# Residue-level notes on a 73-residue minibinder for a methanobacterial cofactor-biosynthesis protein

An exposed phenylalanine, set in a β-strand and close to a histidine on the neighbouring helix, gives this target site its most distinctive feature: an aromatic, greasy patch among charged residues. The target is the dinitrogenase iron-molybdenum cofactor biosynthesis protein from Methanobacteriales, possibly a single domain of it. All structures and outcomes below are computed predictions; none is a laboratory measurement.

Target sequence: MSIKVAIASSDGKYINQHFGKTNKFLIFQVNGPDDYDFVELREDEPSCGSYREDGQSQTKERADLLSDCKAVIVSQIGPGASQKLIDKGIIPFEESCFITDALDHLSNVMDQLDDILKK

Starting binder: SKEEEEEAFNSLLRIKNRLLDVMVEKGLIEISEEKVEEAKRYFKEKAEEGRRKGYPFYLSPTDIKRALRKKLR

Modelled complex:
């Protein structure tokens, strides 16, 4: 079993970016304890086309960008964005630590993420 | 809106409570069933306080362990 996890980091080491403010996410494939690989960098396209005052369009685009992920780990995320991720089956973890520590913590519960999300 | 924020709060609290349950089941946290229920009441109180004061909702295994150390002392 493996899952994809999106992480908001500016330096590739520490989780230090706000979900709504980052322009990029690091995607990891997590296969089990101490078994994860970097897959790719995903970047938001600049939101210069359509105007949205409340940021709702930006959050929906980010949730779509990460639709293949089971979890997102960011240093900060608001309740509205969190709900949209949850609606798409993505757990919004809020944690400020080294990426390796966060992935280790996640790997311990990765087989239960669907159950954790289940209403 | 206020209703949308309450829905998000309830969803996040539900997920946090289930994450605690999973962590106990896997032996990542050793506490009694009574202490689990105390922790869940604490999570709700802190989340409601955070909503009123504009604080983020903290969802992570690390935050759960930290809260339990403070609450269970």
């Amino acid at each position: 079993m493996s899952i994809k996890v999106a992480i908001a980091s500016s330096d590739g080491k520490y989780i230090n970016q706000h979900f709504g403010k980052t322009n990029k996410f690091l995607i990891f494939q997590v296969n089990g304890p101490d078994d994860y690989d970097f897959v790719e960098l995903r970047e938001d396209e600049p939101s210069c086309g359509s105007y949205r005052e409340d940021g709702q369009s930006q959050t929906k685009e980010r949730a779509d960008l990460l639709s293949d992920c089971k979890a997102v780990i960011v240093s900060q995320i608001g309740p509205g964005a969190s709900q949209k991720l949850i609606d798409k089956g993505i757990i919004p973890f809020e944690e400020s630590c080294f990426i390796t520590d966060a992935l280790d913590h996640l790997s311990n519960v990765m087989d239960q993420l669907d159950d954790i999300l289940k209403k | 809106s206020k209703e949308e924020e309450e829905e998000a709060f309830n969803s996040l609290l539900r997920i946090k409570n289930r994450l605690l349950d999973v962590m106990v089941e896997k032996g990542l946290i050793e506490i009694s069933e009574e202490k689990v229920e105390e922790a869940k009441r604490y999570f709700k109180e802190k989340a409601e306080e955070g909503r009123r004061k504009g604080y983020p909702f903290y969802l992570s295994p690390t935050d759960i362990k930290r809260a339990l150390r403070k609450k269970l002392r």

The phenylalanine is target Phe93, and the histidine is His105. Target helices also supply Pro79, Ser82, Gln83, Ile86, Val109, Gln112 and Ile116, and the chain ends in the basic loop residues Lys118 and Lys119. The binder lays its first helix across these helices, while a loop and the start of its third helix meet the strand. Each variant is compared with the template, meaning the best design so far.

## 1. Glu7→Arg/Val22→Ala

Both substitutions lie on binder helix 1. Glu7 makes only slight contact with target Gln83, whereas Val22 sits against target Val109, Gln112 and Ile116. Predicted affinity is higher with the pair, and both changes enter the template. Arg7 now rests on Gln83 and forms a salt bridge with target Asp87; Ala22 keeps only Gln112. Opposite charges plausibly help at position 7, but the two contributions cannot be separated here.

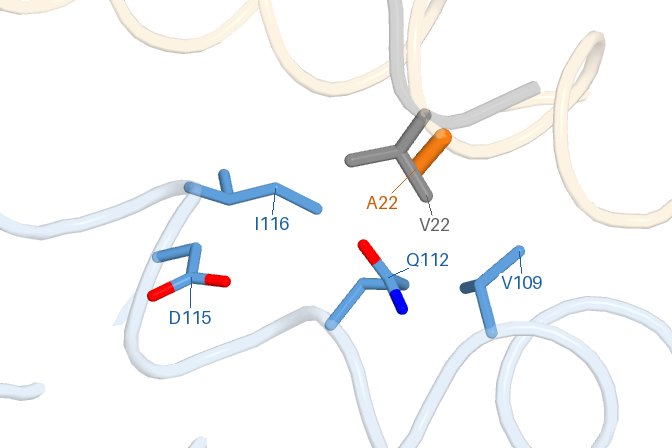
Close-up of Val22→Ala near target Val109, Gln112, Asp115 and Ile116, with the old side chain gray, the new one orange and target residues blue. Each close-up shows one of several predicted models, with close polar atoms joined by dashes; the text follows the consensus of the predictions, so the two can differ.

## 2. Leu59→Phe

Leu59, in the binder loop before helix 3, packs against target Phe93, and its backbone hydrogen-bonds with the backbone of target Glu94. The substitution offers a larger, aromatic side chain. It is expected to hurt severely, and the template is unchanged. The model no longer places the binder with confidence, so no new contacts can be read. The added bulk may not fit beside the strand.

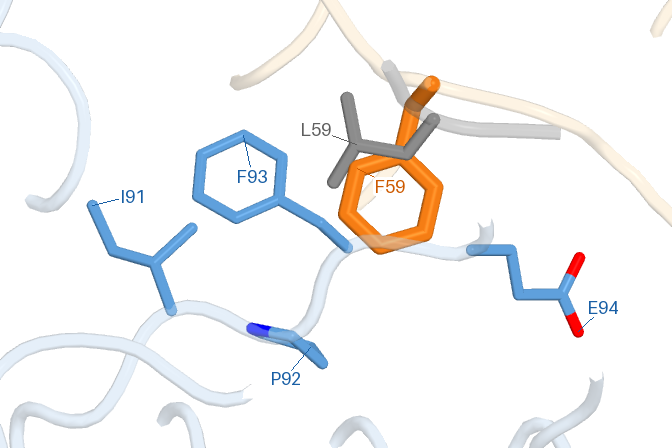
Close-up of Leu59→Phe with target Ile91, Pro92, Phe93 and Glu94.

## 3. Arg18→Met

Arg18, on helix 1, hydrogen-bonds to the backbone of target Asp115 and Lys118 and also packs on target Ile116. Methionine keeps a long side chain but gives up the charge. The modelled interaction becomes far weaker, and Arg18 stays in the template. The binder's placement is again uncertain. A likely reason is that methionine's side chain cannot replace the arginine's hydrogen bonds to the target backbone.

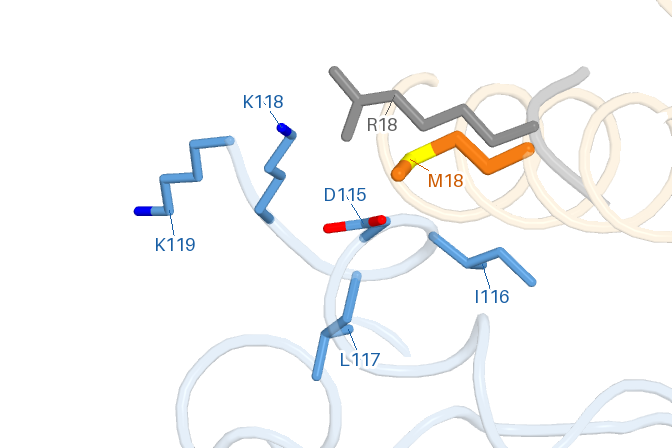
Close-up of Arg18→Met, laid onto the earlier design's pose, with target Asp115, Ile116, Leu117, Lys118 and Lys119.

## 4. Ser11→Lys/Arg14→Asn

These helix 1 positions lie one turn apart. Ser11 hydrogen-bonds to target Gln83; Arg14 lightly touches target Lys118 and Lys119. The double substitution is expected to reduce affinity greatly, so neither change is kept. No reliable pose emerges to show what Lys11 or Asn14 does. Replacing the small serine with a long, charged lysine could be disruptive, but the variant does not show which change is responsible.

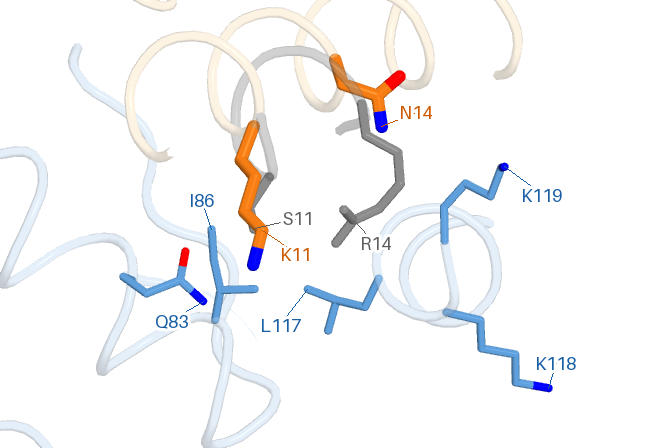
Close-up of Ser11→Lys/Arg14→Asn with target Gln83, Ile86, Leu117, Lys118 and Lys119.

## 5. Pro61→Phe

Pro61 opens helix 3 and packs against target Phe93 and His105. The substitution exchanges a compact ring for a large aromatic one. It is expected to enhance affinity, and Phe61 joins Arg7 and Ala22 in the template. Phe61 keeps both contacts, adds target Leu106 and Val109, and makes a backbone hydrogen bond to target Glu95. The wider hydrophobic contact is the probable source of the gain.

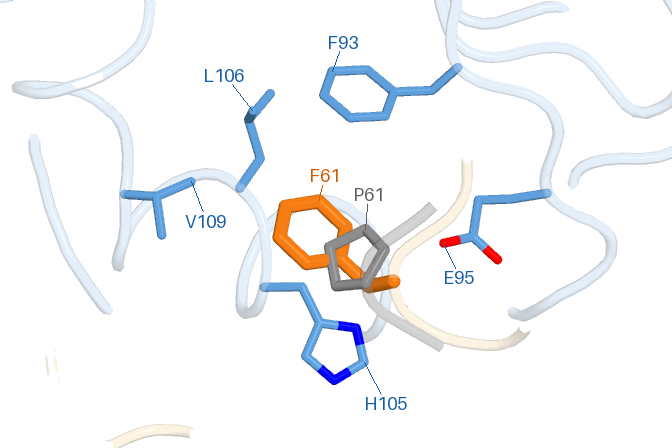
Close-up of Pro61→Phe with target Phe93, Glu95, His105, Leu106 and Val109.

## 6. Arg7→Leu

Arg7 packs on target Gln83 and pairs with target Asp87, though target Lys119, of like charge, is also near. Leucine removes the charge altogether. Predicted affinity is essentially unchanged, and the template keeps Arg7. Leu7 still packs on Gln83 without the salt bridge. The attraction to Asp87 may be partly offset by repulsion from Lys119, so the salt bridge seems to count for little.

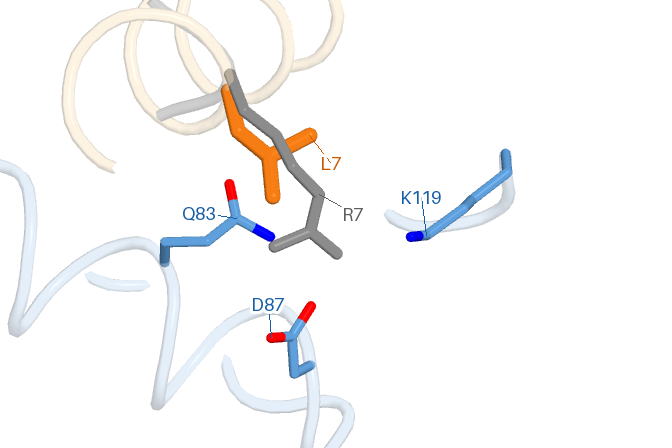
Close-up of Arg7→Leu with target Gln83, Asp87 and Lys119.

## 7. Leu19→Val

Midway along helix 1, Leu19 has light contact with target Phe93, Val109 and Ile116. Valine is shorter but equally hydrophobic. The prediction hardly moves, and Leu19 remains. Val19 packs on Phe93 and Ile116, while the neighbouring binder residue Lys26 gains contact with Val109. Either hydrophobic side chain appears to serve here.

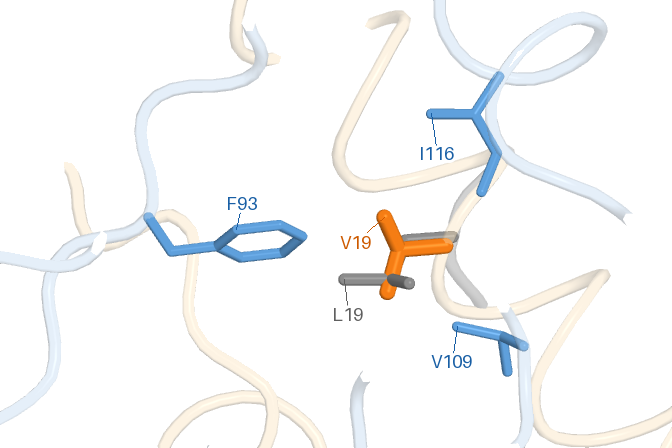
Close-up of Leu19→Val with target Phe93, Val109 and Ile116.

## 8. Tyr58→Leu

Tyr58 is a loop residue at the edge of the interface, just grazing target Glu94. Leucine takes away its ring and hydroxyl. The modelled interaction is about as strong as before, and the template retains Tyr58. Leu58 sits a little more closely against Glu94. With so little contact made by the tyrosine, its aromatic and polar features probably have little to contribute.

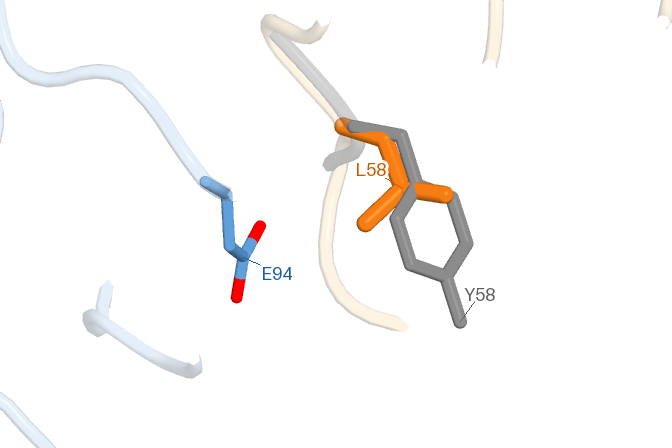
Close-up of Tyr58→Leu beside target Glu94.

## 9. Ser11→Asn/Thr62→Ile

Ser11 hydrogen-bonds to target Gln83 from helix 1. Thr62, near the start of helix 3, hydrogen-bonds to target Glu95 through both side chain and backbone. Together the substitutions leave predicted affinity level, and neither is carried forward. Asn11 preserves the bond to Gln83, as its polarity allows. Ile62 loses both bonds to Glu95 and packs on target Cys97 instead. Any opposing effects of the two changes remain hidden in the combined result.

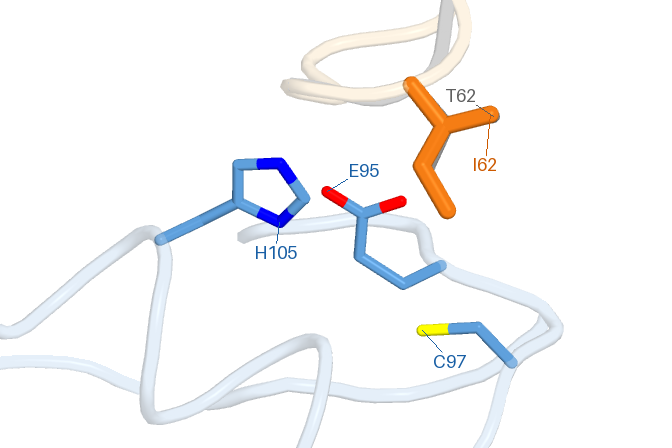
Close-up of Thr62→Ile with target Glu95, Cys97 and His105.

## 10. Phe61→Leu

In the template, Phe61 packs on target Phe93, His105, Leu106 and Val109, with its backbone bonded to Glu95. Leucine is hydrophobic but smaller and not aromatic. Predicted affinity is much lower, so Phe61 stays. Leu61 retains every one of these contacts except Val109, and the binder's Lys65 loses its hydrogen bond to His105. The loss of aromatic surface is a reasonable explanation, although the contact changes look modest for so large a drop.

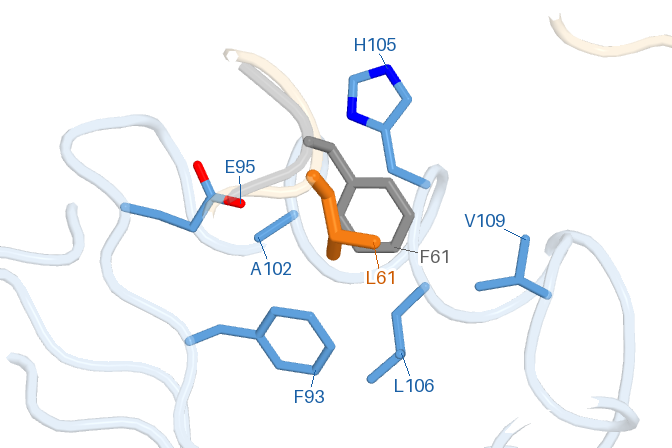
Close-up of Phe61→Leu with target Phe93, Glu95, Ala102, His105, Leu106 and Val109.

## 11. Leu12→Val

Leu12 points from helix 1 to target Ser82 and Ile86, packing on both. Valine trims the side chain while keeping it hydrophobic. The substitution is expected to hurt, and the template holds on to Leu12. Val12 no longer reaches Ser82 and has only slight contact with Ile86. The shorter side chain probably leaves this part of the helix poorly filled.

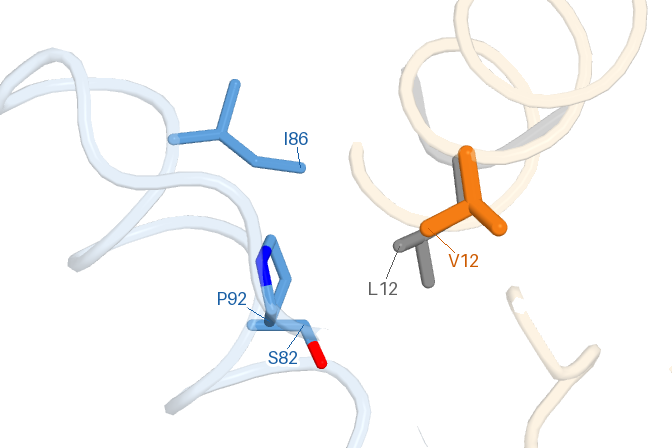
Close-up of Leu12→Val with target Ser82, Ile86 and Pro92.

## 12. Arg18→Trp/Ser60→Gly

Arg18 packs on target Ile116 and hydrogen-bonds to the backbone of Lys118. Ser60, in the loop before helix 3, packs on target Glu95. The pair swaps a charged side chain for a bulky aromatic one and strips the other residue to glycine. A steep fall in predicted affinity follows, and both changes are dropped. Trp18 packs on target Gln112, Leu113 and Ile116 but lacks the bond to Lys118; Gly60 makes only slight contact with Phe93, Glu94 and Glu95. The pair alone does not apportion the loss.

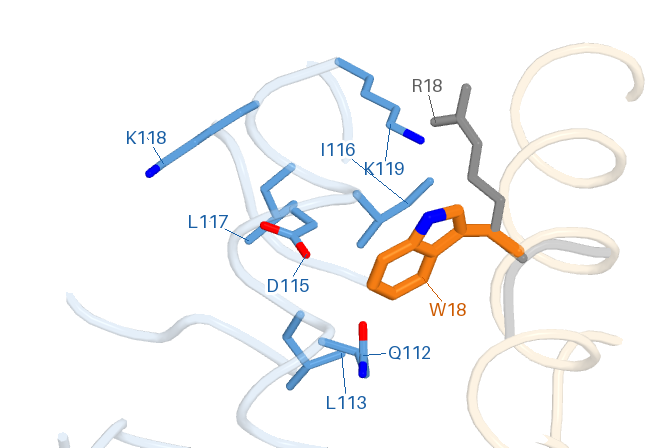
Close-up of Arg18→Trp with target Gln112, Leu113, Asp115, Ile116, Leu117, Lys118 and Lys119.

## 13. Thr62→Ser

Thr62 bonds to target Glu95 through both its side chain and its backbone. Serine keeps the hydroxyl and loses a methyl group. The two designs are predicted to bind about equally well, and Thr62 is retained. Ser62 still hydrogen-bonds to Glu95, though the backbone bond is gone. The shared hydroxyl likely explains the similarity.

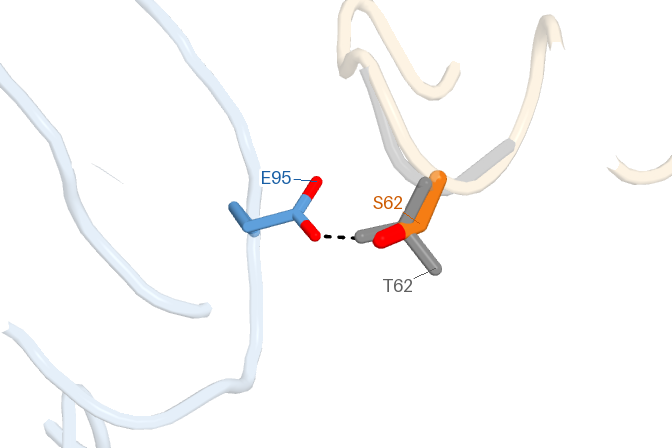
Close-up of Thr62→Ser beside target Glu95.

## 14. Arg18→Trp

Here the tryptophan substitution stands alone, again replacing an arginine that packs on target Ile116 and bonds to the backbone of Lys118. The modelled interaction is drastically weaker, and Arg18 remains. Trp18 packs on Gln112, Leu113 and Ile116, so it touches more side chains yet loses the polar link. This isolates a large penalty for tryptophan, consistent with a need for arginine's charge and hydrogen bonding.

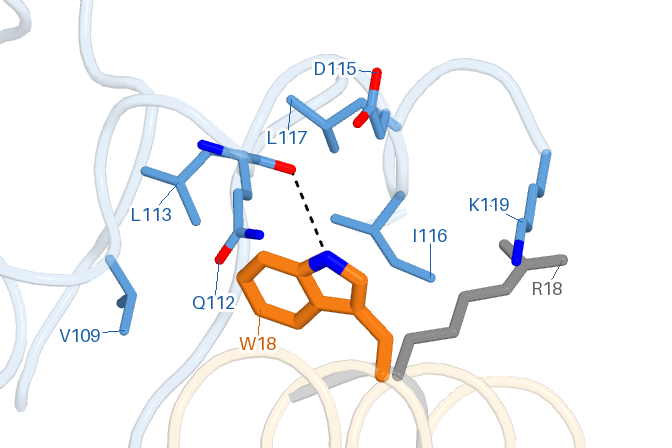
Close-up of Arg18→Trp, without a second substitution, with target Val109, Gln112, Leu113, Asp115, Ile116, Leu117 and Lys119.

## 15. Leu19→Ile/Ala22→Leu

Leu19 lightly meets target Phe93, Val109 and Ile116; Ala22, one turn along helix 1, packs on Val109 and Gln112. The variant reshapes the first side chain and enlarges the second. It is expected to reduce affinity sharply, and the template keeps Leu19 and Ala22. Ile19 packs on Phe93 and Ile116, while Leu22 adds Ile116 to its contacts. More contact does not mean a better prediction here. Crowding by the larger Leu22 is possible, but the changes are not separated.

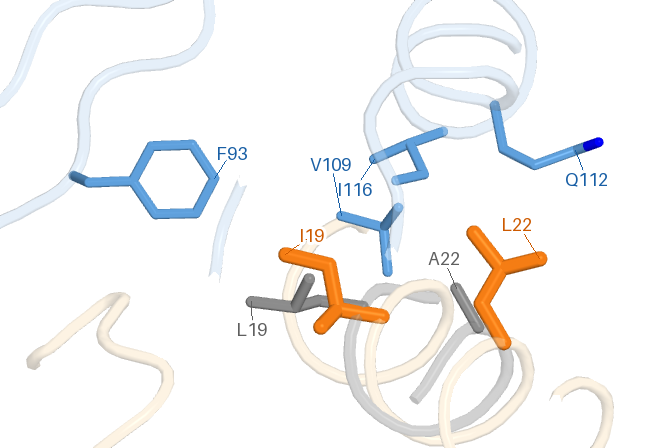
Close-up of Leu19→Ile/Ala22→Leu with target Phe93, Val109, Gln112 and Ile116.

## 16. Ile15→Met

Ile15 faces the target from the middle of helix 1, packing on Ile86 and Ile116. Methionine is longer and unbranched at the same hydrophobic position. Predicted affinity is higher, and Met15 enters the template. It keeps both contacts and extends to target Ile91 and Leu117. Greater reach across a hydrophobic surface is the likely benefit, even though some loop contacts around Leu59 and Ser60 are lost.

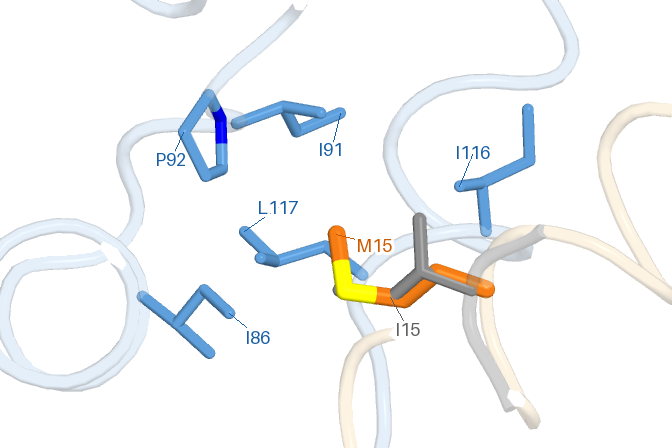
Close-up of Ile15→Met with target Ile86, Ile91, Pro92, Ile116 and Leu117.

## 17. Glu5→Arg

Glu5, near the beginning of helix 1, packs on target Pro79. Arginine reverses its charge. No meaningful shift in affinity is predicted, and Glu5 stays in place. Arg5 packs on the same proline. Because proline is uncharged, the sign of the charge may matter little at this contact.

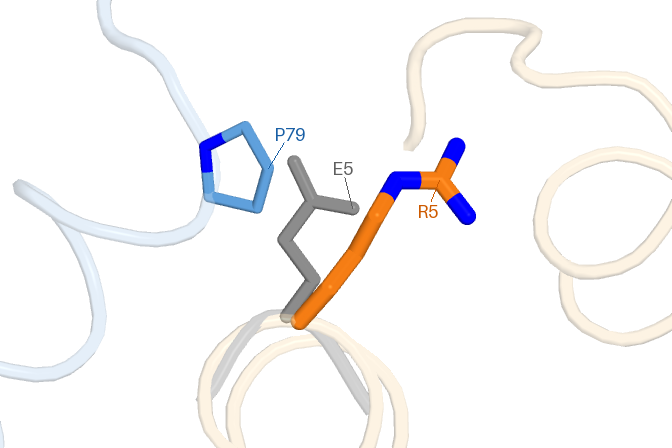
Close-up of Glu5→Arg beside target Pro79.

## 18. Phe61→Leu

This substitution is now made in the template containing Met15. Phe61 packs on target Phe93, Glu95, His105, Leu106 and Val109, and its backbone bonds to Glu95. The leucine variant has lower predicted affinity, and Phe61 is retained. Leu61 keeps Phe93, His105, Leu106 and the backbone bond but loses packing on Glu95 and Val109; Lys65 also loses its contacts with His105. The smaller, non-aromatic side chain again seems to cover too little of the patch.

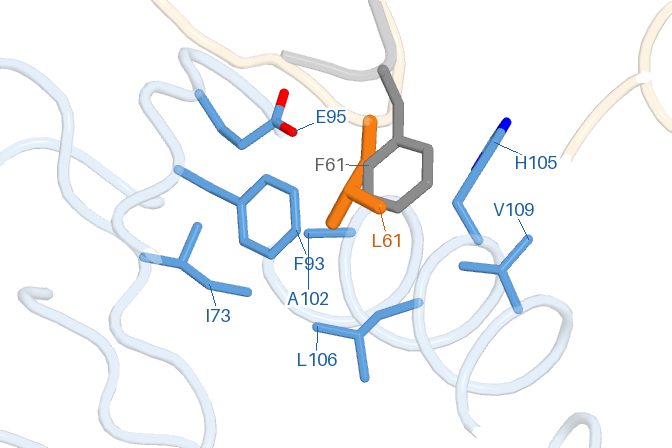
Close-up of Phe61→Leu in the Met15 template with target Ile73, Phe93, Glu95, Ala102, His105, Leu106 and Val109.

## 19. Thr62→Ser

Thr62 is likewise revisited beside Met15, where its side chain hydrogen-bonds to target Glu95. Serine again retains the hydroxyl. The prediction stays level, and the template is unchanged. Ser62 keeps the side-chain bond and adds one from its backbone. The methyl group appears dispensable, as the hydroxyl preserves the polar contact.

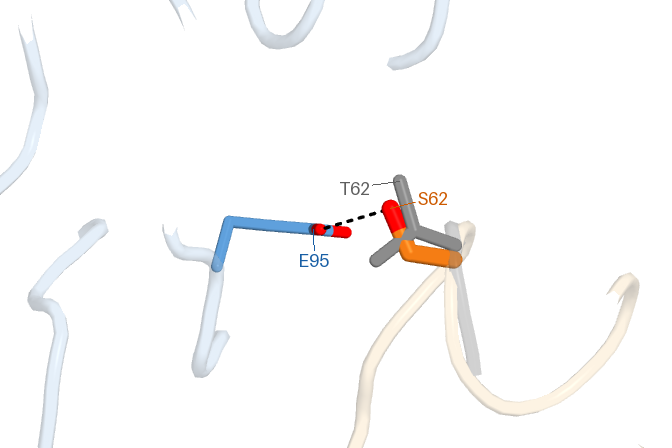
Close-up of Thr62→Ser in the Met15 template, beside target Glu95.

## The final design

The best design carries Glu7→Arg, Ile15→Met, Val22→Ala and Pro61→Phe. Its predicted affinity is far higher than that of the starting binder, and its modelled interface is confident.

Final binder: SKEEEERAFNSLLRMKNRLLDAMVEKGLIEISEEKVEEAKRYFKEKAEEGRRKGYPFYLSFTDIKRALRKKLR

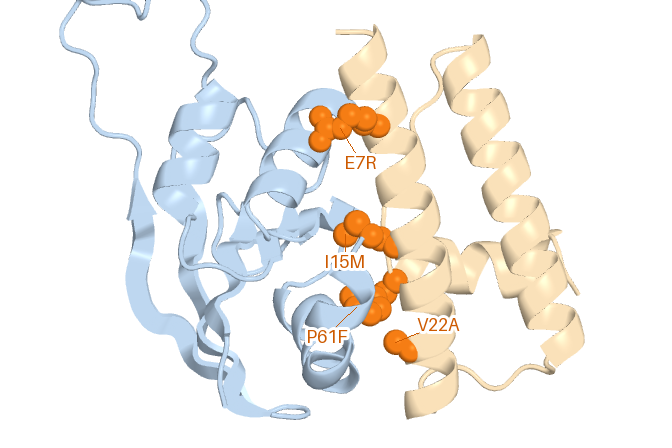
The whole final complex, with the target pale blue, the binder pale orange and the side chains that differ from the start shown as orange spheres.

## What this target wants from a binder

The predictions favor a large aromatic side chain at binder position 61, over the patch formed by target Phe93, His105, Leu106 and Val109. Phenylalanine outperforms proline there, and leucine falls short in both templates tested. Along helix 1, they favor hydrophobic side chains with enough reach: methionine over isoleucine at position 15, and leucine over valine at position 12.

Position 18 calls for arginine, which packs on Ile116 while bonding to the target backbone near the chain's end. Neither methionine nor tryptophan substitutes for it, so hydrophobic contact alone is not enough. At position 59, leucine is favored over phenylalanine, a reminder that aromatic bulk suits one side of Phe93 and not every neighbouring position.

Other sites are more forgiving. Position 19 accepts leucine or valine, position 62 threonine or serine, position 58 tyrosine or leucine, position 5 either charge, and position 7 arginine or leucine. Alanine at position 22 belongs to the best design, but its own effect is never isolated; enlarging it to leucine is a risk seen only alongside Leu19→Ile. Lysine at position 11 with asparagine at position 14 is also best avoided as a pair, with the cause unresolved.